# Anatomy of a helical interface on dihydrodipicolinate reductase

An arginine on a strand stands out at this site. It carries a positive charge, yet its neighbours include a methionine and a proline, so a binder residue placed here can meet charge and greasy surface at once. The target is dihydrodipicolinate reductase from Gemmobacter, possibly represented by a single domain. The binder is an 87-residue helical minibinder. The structures are computed models, and the outcome of every mutation is likewise a computational prediction, not an experimental result.

Target sequence: MRIVRHATRPALTALVALLPGAAWAEDRPALSAEAFEALTEGRIMDHFEAGGRYGAEEYLPGRRVIWQDAEGCMTGRWFEAGGLICFVYDGQEGSWCWTYHPDAEGLTARLDGDPAARPILLRPSALPLSCPQESPLS

Starting design, the first baseline: MSFKEVSTKIFLLMVSFYAKAEEITDYEEFKKEVKEFYKELKELLKILDKFPPKSMQMARALASLFKIKKFLEKEFKEQAEELKKQQ

In silico complex, binder last:
């Protein structure tokens, strides 16, 4: 498939943003680690793929996270590596690295910063996570 | 309007304007747009002030909004200086 969205200028991106059907819109520049931290810390973001909402993540102080999906909750953390935002989860091997791009309704995530990767959409959550209680008193 | 609704509205205003602001290349347009953004933000922050946090998650969300605001203030000052030099 020929890539017809190689817009090399922000002005062309702005013109596309005025058109309906954002499936061909280019991502904004990727967030730095400092920007990502500022925009996410203290919030819960629902994660959407083409099939709908598949999980949510809470971003805690100290670059810590809690992920919830249909299988339950996982604690973890994130860090910057190679210009990417990388996540590791307790009890899991490996890492998941992304670029994050602001959009009109939240953030767009791209696996490994690949602009051709399937977009993951992060949107503000209306609900707290439903995880087992971790209160110091229990 | 609930705390969650106004908090989300403030967050979306800040994120969407941050995305829009990156495309502004004219200094006078940038100043005008930033001024309008802060005017709208100020009105929402007045509403937010009516909702003291009642949980750890609300307290973190509130702190997050002010951290974003502080971050954007720095970013916009730097962008204004850069755009002014390009006049």
């Amino acid at each position: 498939m020929r890539i017809v969205r190689h817009a090399t200028r922000p002005a062309l991106t702005a013109l596309v943003a005025l058109l309906p059907g954002a499936a061909w819109a280019e991502d904004r520049p990727a967030l730095s680690a400092e920007a990502f931290e500022a925009l996410t810390e203290g919030r819960i973001m629902d994660h959407f793929e083409a099939g709908g909402r598949y999980g949510a993540e809470e971003y805690l102080p100290g670059r810590r996270v809690i992920w919830q999906d249909a299988e339950g909750c996982m604690t973890g953390r994130w860090f910057e590596a190679g210009g990417l935002i990388c996540f590791v989860y307790d009890g899991q091997e490996g890492s998941w690295c992304w670029t994050y791009h602001p959009d009109a309704e939240g953030l767009t995530a791209r696996l490994d910063g690949d602009p051709a990767a399937r977009p993951i959409l992060l949107r503000p959550s209306a609900l707290p996570l439903s995880c087992p209680q971790e209160s110091p008193l229990s | 309007m609930s705390f969650k609704e106004v908090s989300t509205k403030i967050f979306l205003l800040m994120v969407s304007f941050y995305a829009k602001a990156e495309e502004i290349t004219d200094y006078e347009e940038f100043k005008k747009e930033v001024k309008e953004f802060y005017k709208e933000l100020k009105e929402l922050l007045k509403i937010l002030d009516k909702f003291p946090p009642k949980s750890m998650q609300m307290a973190r969300a509130l702190a997050s909004l002010f951290k974003i605001k502080k971050f954007l203030e720095k970013e916009f000052k730097e962008q204004a200086e850069e755009l002014k030099k390009q006049q």

The arginine is the target's R43. In the starting model the binder's F11 covers it, together with the target's M45 and P124. F11 belongs to helix 1, which also places L12 against E105 and P124, V15 against P102 and G106, and Y18 against L31 and L39. Helix 3 contributes I68 on the target's L39 and F71 on A35 and A38. Charged contacts accompany this core: the binder's E23 pairs with the target's R28, and its K67 with E41. Each variant below is compared with the baseline of the moment, which changes only where the text says so.

## Helix 3 over A35, A38 and L39

The first variant combines two mutations in helix 3, I to R at position 68 and F to Y at position 71. In the baseline, I68 rests on the target's L39, while F71 covers A35 and A38. The pair is strongly disfavored by the calculation, and the baseline stands. The model does not settle on a reliable arrangement, so no new contacts can be read for either residue. A likely reason is that R68 brings a charge to a place where the target offers the greasy side chain of L39, although the two mutations are not separated here.

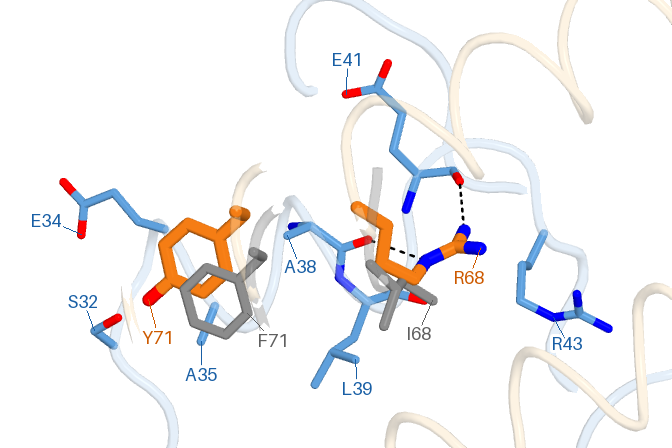
Close-up of the mutations I to R at position 68 and F to Y at position 71, with the old side chains in gray, the new ones in orange and target residues including E34, A35, A38 and L39 in blue. Only one of the repeated predictions is pictured each time, with dashes for its possible hydrogen bonds; only those that persist from model to model count as bonds in the text.

## Helix 1 along P102 to G106

The next variant moves to the middle of helix 1, with V to R at position 15 and S to I at position 16. V15 packs against the target's P102 and G106, and S16 lies against A104. The double variant ranks far worse than the baseline, which is kept. Again the modelled complex is too uncertain for new contacts to be trusted. Placing a large, charged side chain where a compact, greasy one sat is a plausible cause, but the bulkier I16 may contribute as well.

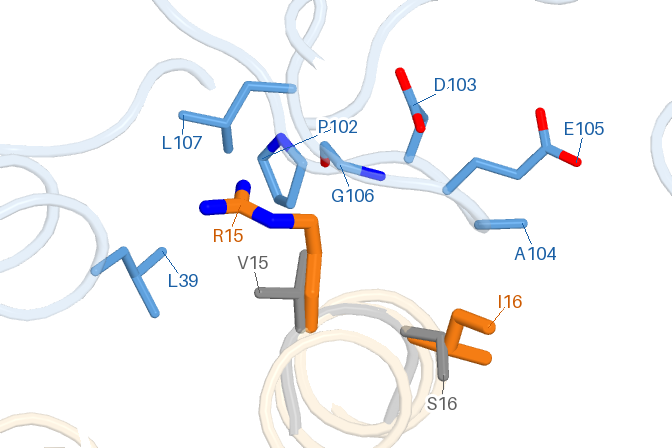
Close-up of V to R at position 15 and S to I at position 16, laid onto the pose of the earlier design, near the target's P102, A104 and G106.

## The P53 loop and the start of helix 1

P53 lies in a loop of the binder and has no steady contact with the target. Its mutation, P to I at position 53, gives a poorer predicted binder, and the baseline does not change. I53 makes no steady contact either. The one new contact is elsewhere, a hydrogen bond from the backbone of the binder's A19 to the target's R28. The contacts do not explain the loss.

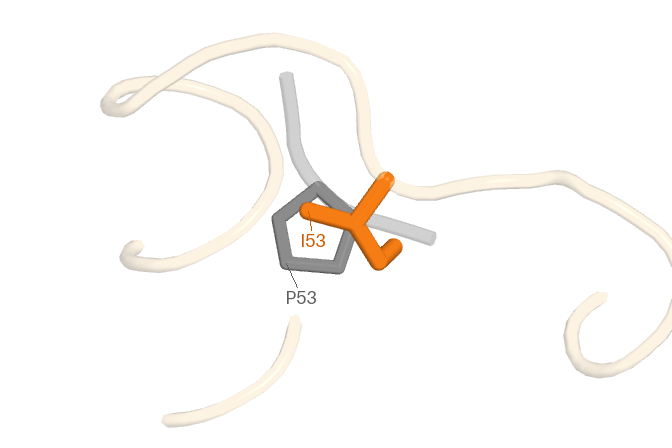
Close-up of P to I at position 53, where no target residue is close enough to be drawn.

Two neighbours near the start of helix 1 change together in the next variant, S to G at position 7 and T to Q at position 8. S7 only grazes the target's R43, whereas T8 packs on P124. Together they are expected to hurt binding, and the baseline is retained. Q8 still packs on P124, but G7 has no steady contact. Glycine makes helices more flexible, which may matter here, though the variant cannot say which mutation is responsible.

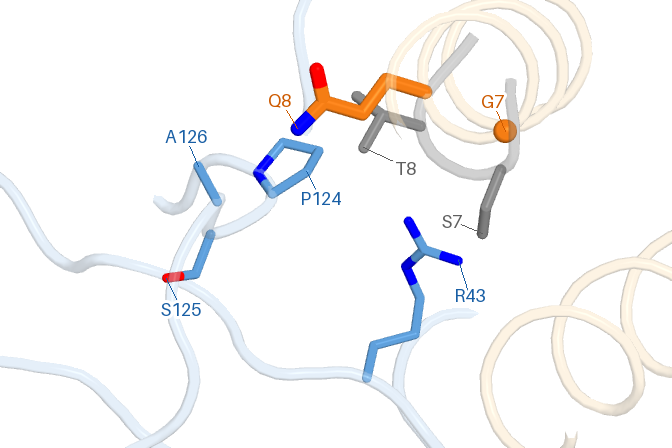
Close-up of S to G at position 7 and T to Q at position 8, near the target's R43, P124, S125 and A126.

## Helix 3 beside R43

On helix 3, A61 lightly touches the target's G42 and R43. The mutation is A to E at position 61. It is strongly favored by the calculation, and the variant becomes the new baseline. E61 remains in light contact with R43, without a salt bridge in the model. Elsewhere, the side chain of the binder's K4 shifts its hydrogen bond from the backbone of A126 to that of S125, and the salt bridge between the binder's R60 and the target's E58 disappears. The simplest inference is that a negative charge suits the neighbourhood of the positively charged R43, even without a formed pair.

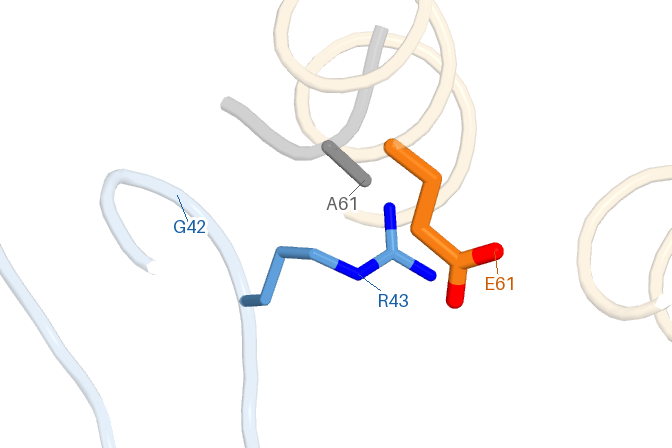
Close-up of A to E at position 61, with the target's G42 and R43.

## Y18 and its neighbours

The next variant pairs V to N at position 15 with Y to L at position 18. V15 packs on the target's P102 and G106, and Y18 on L31 and L39. The modelled interaction gets weaker, so the design with E61 remains the baseline. The side chain of N15 gains hydrogen bonds to the backbone of D103 and G106, and F11 now also reaches L39. L18, however, makes only slight contact with L31 and L39. The loss of the broad aromatic ring at position 18 is one possible reason, with the change at position 15 another candidate.

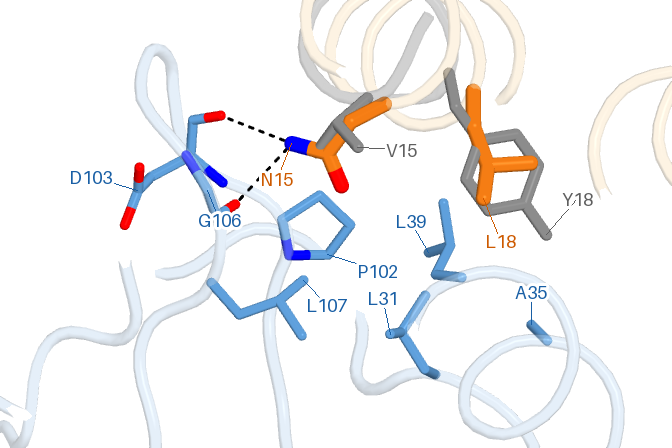
Close-up of V to N at position 15 and Y to L at position 18, near the target's L31, L39, P102, D103 and G106.

Position 18 changes again, now with position 71: Y to I at position 18 and F to Y at position 71. Y18 covers the target's L31 and L39, while F71 in this baseline touches E34, A35 and A38. This variant ranks far worse, and the baseline is unchanged. I18 packs on L39 and P102 but no longer on L31; Y71 keeps A35 and A38 but not E34. Isoleucine is greasy but lacks the ring of tyrosine, which may be part of the cost. How much belongs to Y71 cannot be told from this pair.

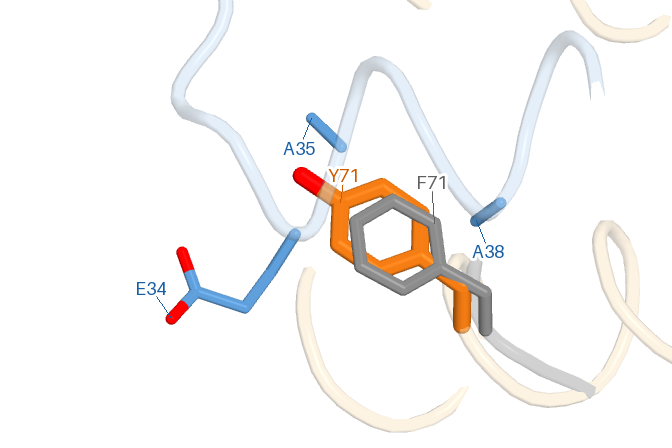
Close-up of F to Y at position 71, with the target's E34, A35 and A38.

## Helix 1 from S125 to A104

K4 sits near the start of helix 1, where its side chain hydrogen-bonds to the backbone of the target's S125 and packs on A126. The mutation is K to R at position 4. The calculation finds next to no difference, and K4 stays in the baseline. R4 bonds to the backbone of both S125 and A126 and still packs on A126, while the binder's E75 now lies near the target's E34, an encounter of like charges. Arginine keeps the positive charge of lysine, which fits the neutral result.

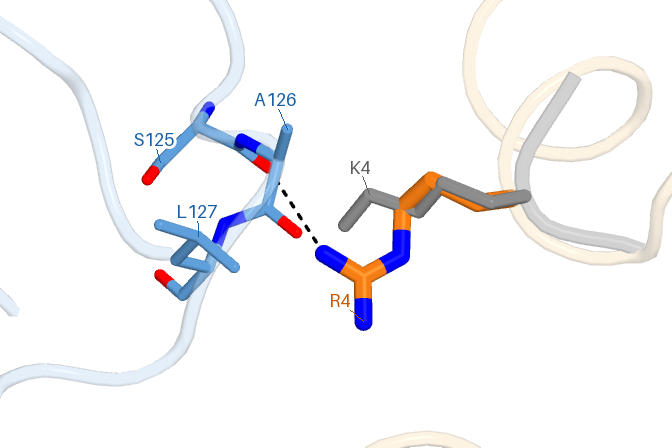
Close-up of K to R at position 4, near the target's S125, A126 and L127.

Another variant joins F to M at position 11 with S to T at position 16. F11 covers the target's R43, M45 and P124, and S16 lies on A104. It is a much poorer predicted binder, and the baseline is kept. M11 holds R43 and M45 but gives up P124, T16 still packs on A104, and V15 gains L39. Methionine is greasy but not aromatic, so the lost ring is a reasonable suspect, with the caveat that T16 arrives at the same time.

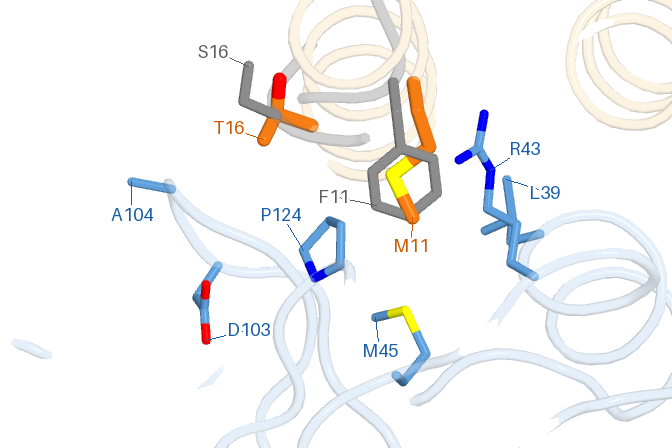
Close-up of F to M at position 11 and S to T at position 16, near the target's R43, M45, A104 and P124.

Position 4 returns in a variant with K to Q at position 4 and E to D at position 33. K4 bonds to the backbone of S125 and packs on A126; E33, on helix 2, has no steady contact with the target. The pair is favored by the calculation and becomes the new baseline. Q4 still packs on A126 but loses the hydrogen bond, and D33 remains without steady contact. Elsewhere, V15 now packs on L39 and S64 on R43. These distant contacts may help, but the local ones do not explain the gain, nor can it be assigned to either mutation.

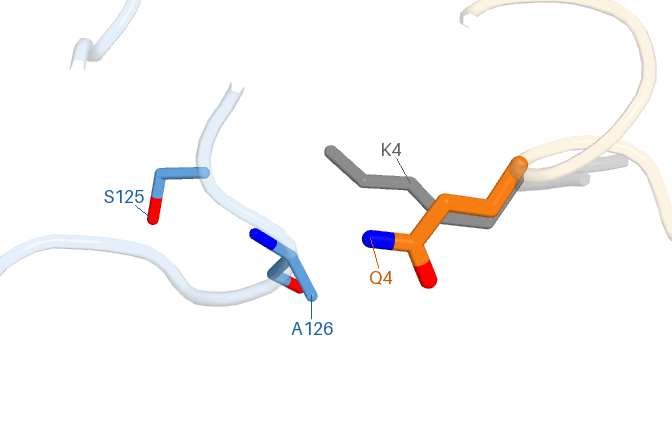
Close-up of K to Q at position 4, near the target's S125 and A126.

## L39 and R28

I68 packs on the target's L39 from helix 3, and the mutation I to V at position 68 trims it slightly. The variant ranks worse, leaving the baseline as it was. V68 still packs on L39, but S64 no longer packs on R43. Valine is the smaller of the two, so a less complete filling of the space by L39 is the likely reason.

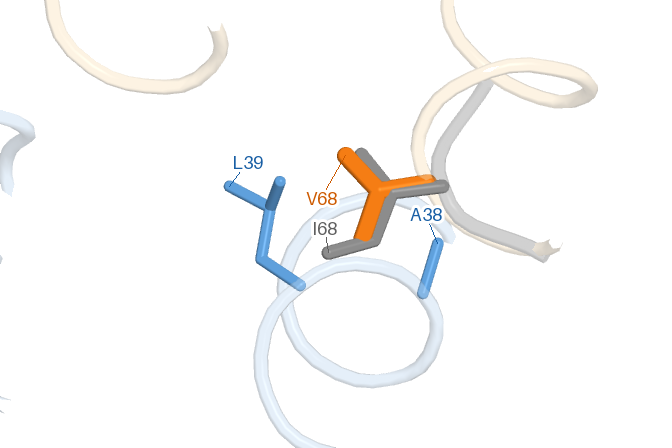
Close-up of I to V at position 68, with the target's A38 and L39.

On helix 1, K20 makes only marginal contact with the target's R28. With K to W at position 20, the predicted binding is essentially level with the baseline, which is not replaced. W20 touches R28 just as lightly. The large aromatic side chain finds no better hold here, which agrees with the lack of any clear effect.

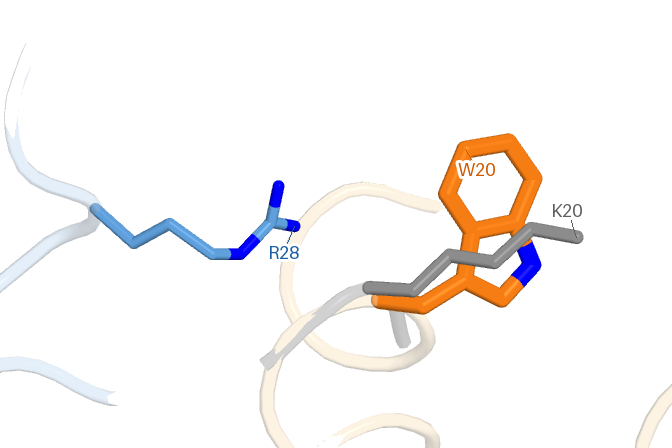
Close-up of K to W at position 20, with the target's R28.

## R43, P124 and E105

Two contact residues of helix 1 change in the next variant, T to V at position 8 and F to E at position 11. T8 packs on the target's P124, and F11 on R43, M45 and P124. The combination is expected to hurt binding badly, and the baseline holds. V8 extends its contacts to S125 and A126. E11 forms a salt bridge with R43 and still packs on R43 and P124, but it loses M45. Nearby, S7 gains a hydrogen bond to R43 and S16 packs on A104; V15 exchanges L39 and P102 for G106, and Y18 lets go of L31. It seems that pairing with the charge of R43 does not repay the loss of a greasy ring, at least in this combination.

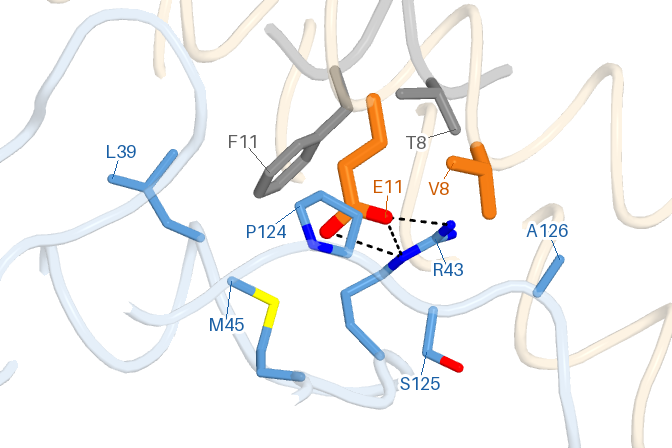
Close-up of T to V at position 8 and F to E at position 11, near the target's R43, M45, P124, S125 and A126.

The following variant carries L to R at position 12 and S to T at position 64. L12 packs on the target's E105 and P124, while S64 both hydrogen-bonds to R43 and packs on it. The modelled interaction becomes much weaker, and the baseline is retained. R12 keeps E105 but loses P124, and T8 loses P124 too. T64 preserves the bond to R43 and also packs on G42. Since the contacts of position 64 survive, the exchange of a greasy side chain for a charged one beside P124 is the likelier cause, though this remains an inference from a double variant.

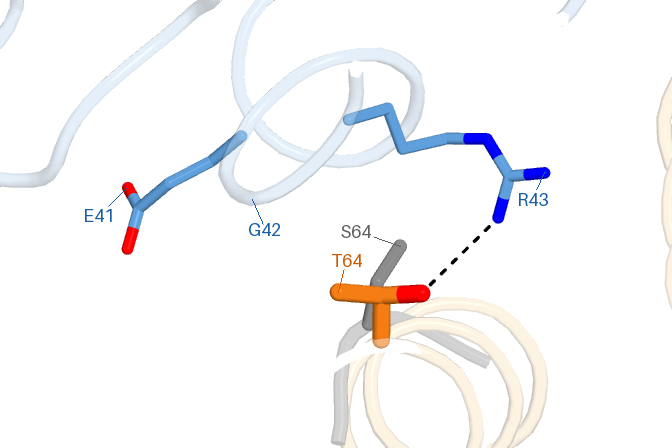
Close-up of S to T at position 64, with the target's E41, G42 and R43.

## R28, E41 and A35

A19 packs on the target's R28 and P102 from helix 1. The mutation A to G at position 19 removes its small side chain. The result is a better predicted binder, and it becomes the new baseline. G19 only brushes R28, P29 and P102, while the neighbouring K20 now packs on R28. The smaller residue may give its surroundings room to settle, although glycine often weakens a helix and the contacts alone do not prove the point.

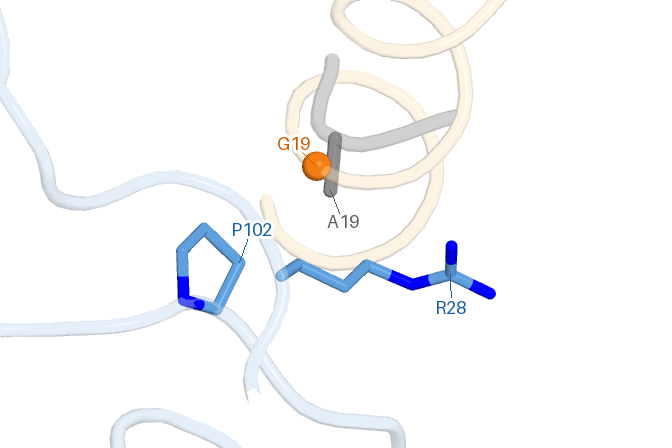
Close-up of A to G at position 19, with the target's R28 and P102.

K67 forms a salt bridge with the target's E41 from helix 3. When K becomes R at position 67, the ranking hardly moves, and K67 is kept. R67 preserves the salt bridge, packs on E41 and adds a side-chain hydrogen bond to its backbone; E75 is no longer close to E34. Both side chains are positively charged, which probably explains why they serve about equally well.

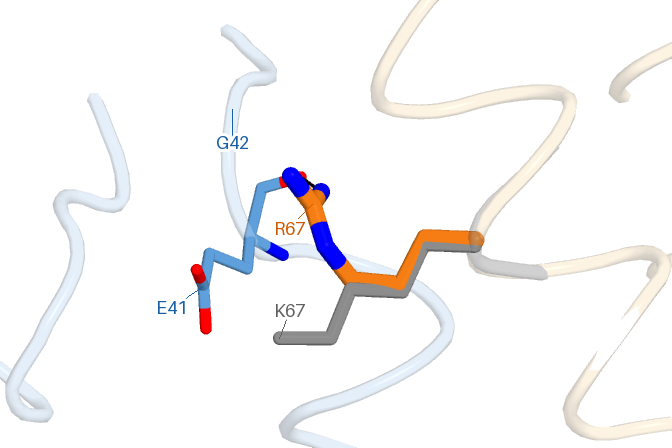
Close-up of K to R at position 67, with the target's E41 and G42.

The next variant tests F to Y at position 71 on its own. F71 packs on the target's E34, A35 and A38. The calculation neither favors nor disfavors the change to any clear degree, and F71 remains. Y71 bonds to the backbone of A35 and packs on A35 and A38, but not on E34; here too, E75 is no longer close to E34. The two aromatic residues are similar in size, which is consistent with this near tie.

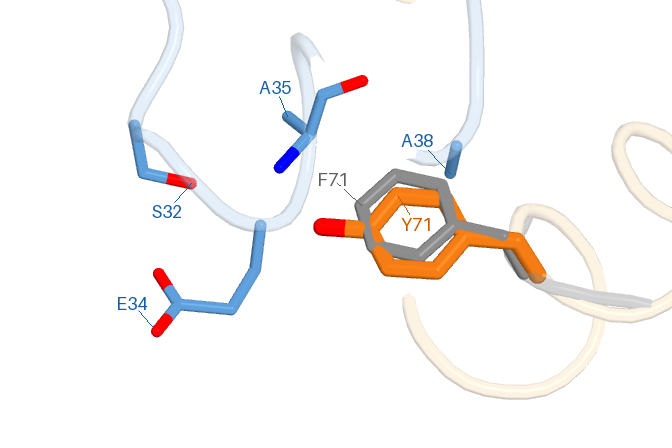
Close-up of F to Y at position 71, with the target's E34, A35 and A38.

## The complete interface

The best design overall is the one with G19. It differs from the starting design by four mutations, K to Q at position 4, A to G at position 19, E to D at position 33 and A to E at position 61, and it is predicted to bind far better than that design.

Final design: MSFQEVSTKIFLLMVSFYGKAEEITDYEEFKKDVKEFYKELKELLKILDKFPPKSMQMARELASLFKIKKFLEKEFKEQAEELKKQQ

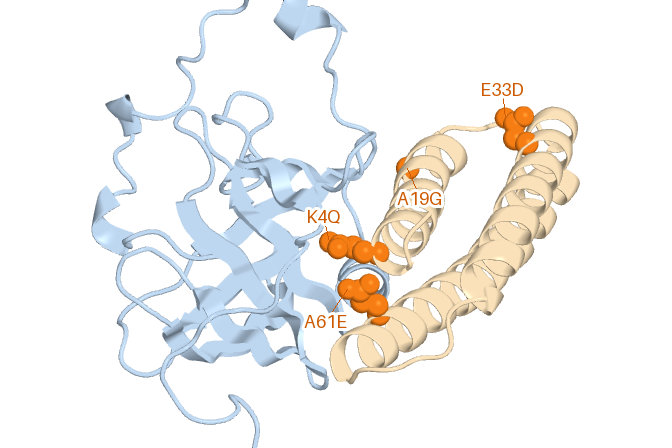
The whole final complex, with the target in pale blue, the binder in pale orange and the side chains that differ from the starting design as orange spheres.

## What this target wants from a binder

The predictions favor a greasy core on helix 1. Position 11 calls for a phenylalanine over R43, M45 and P124: both methionine and glutamate there belong to much poorer variants, even though glutamate pairs with R43. Position 12 appears to need a greasy residue such as leucine beside P124, and position 15 a compact one such as valine near P102 and L39. At position 18, tyrosine is the safer choice over leucine or isoleucine. All these tests include a second mutation, so the lessons are probable, not isolated.

On helix 3, position 68 favors isoleucine against L39. Valine alone is worse, and arginine appears in a far worse pair. Position 71 accepts phenylalanine or tyrosine over A35 and A38.

Charge is best placed around this core. A glutamate at position 61, near R43, brings the largest predicted gain of any single mutation, and a lysine or arginine at position 67 suits E41. Position 4 tolerates lysine or arginine, and glutamine is part of a better pair. Glycine is favored at position 19, while position 20 shows little preference between lysine and tryptophan. The main thing to avoid, as far as the predictions show, is charge in the greasy core; new polar bonds there do not reliably compensate for lost packing.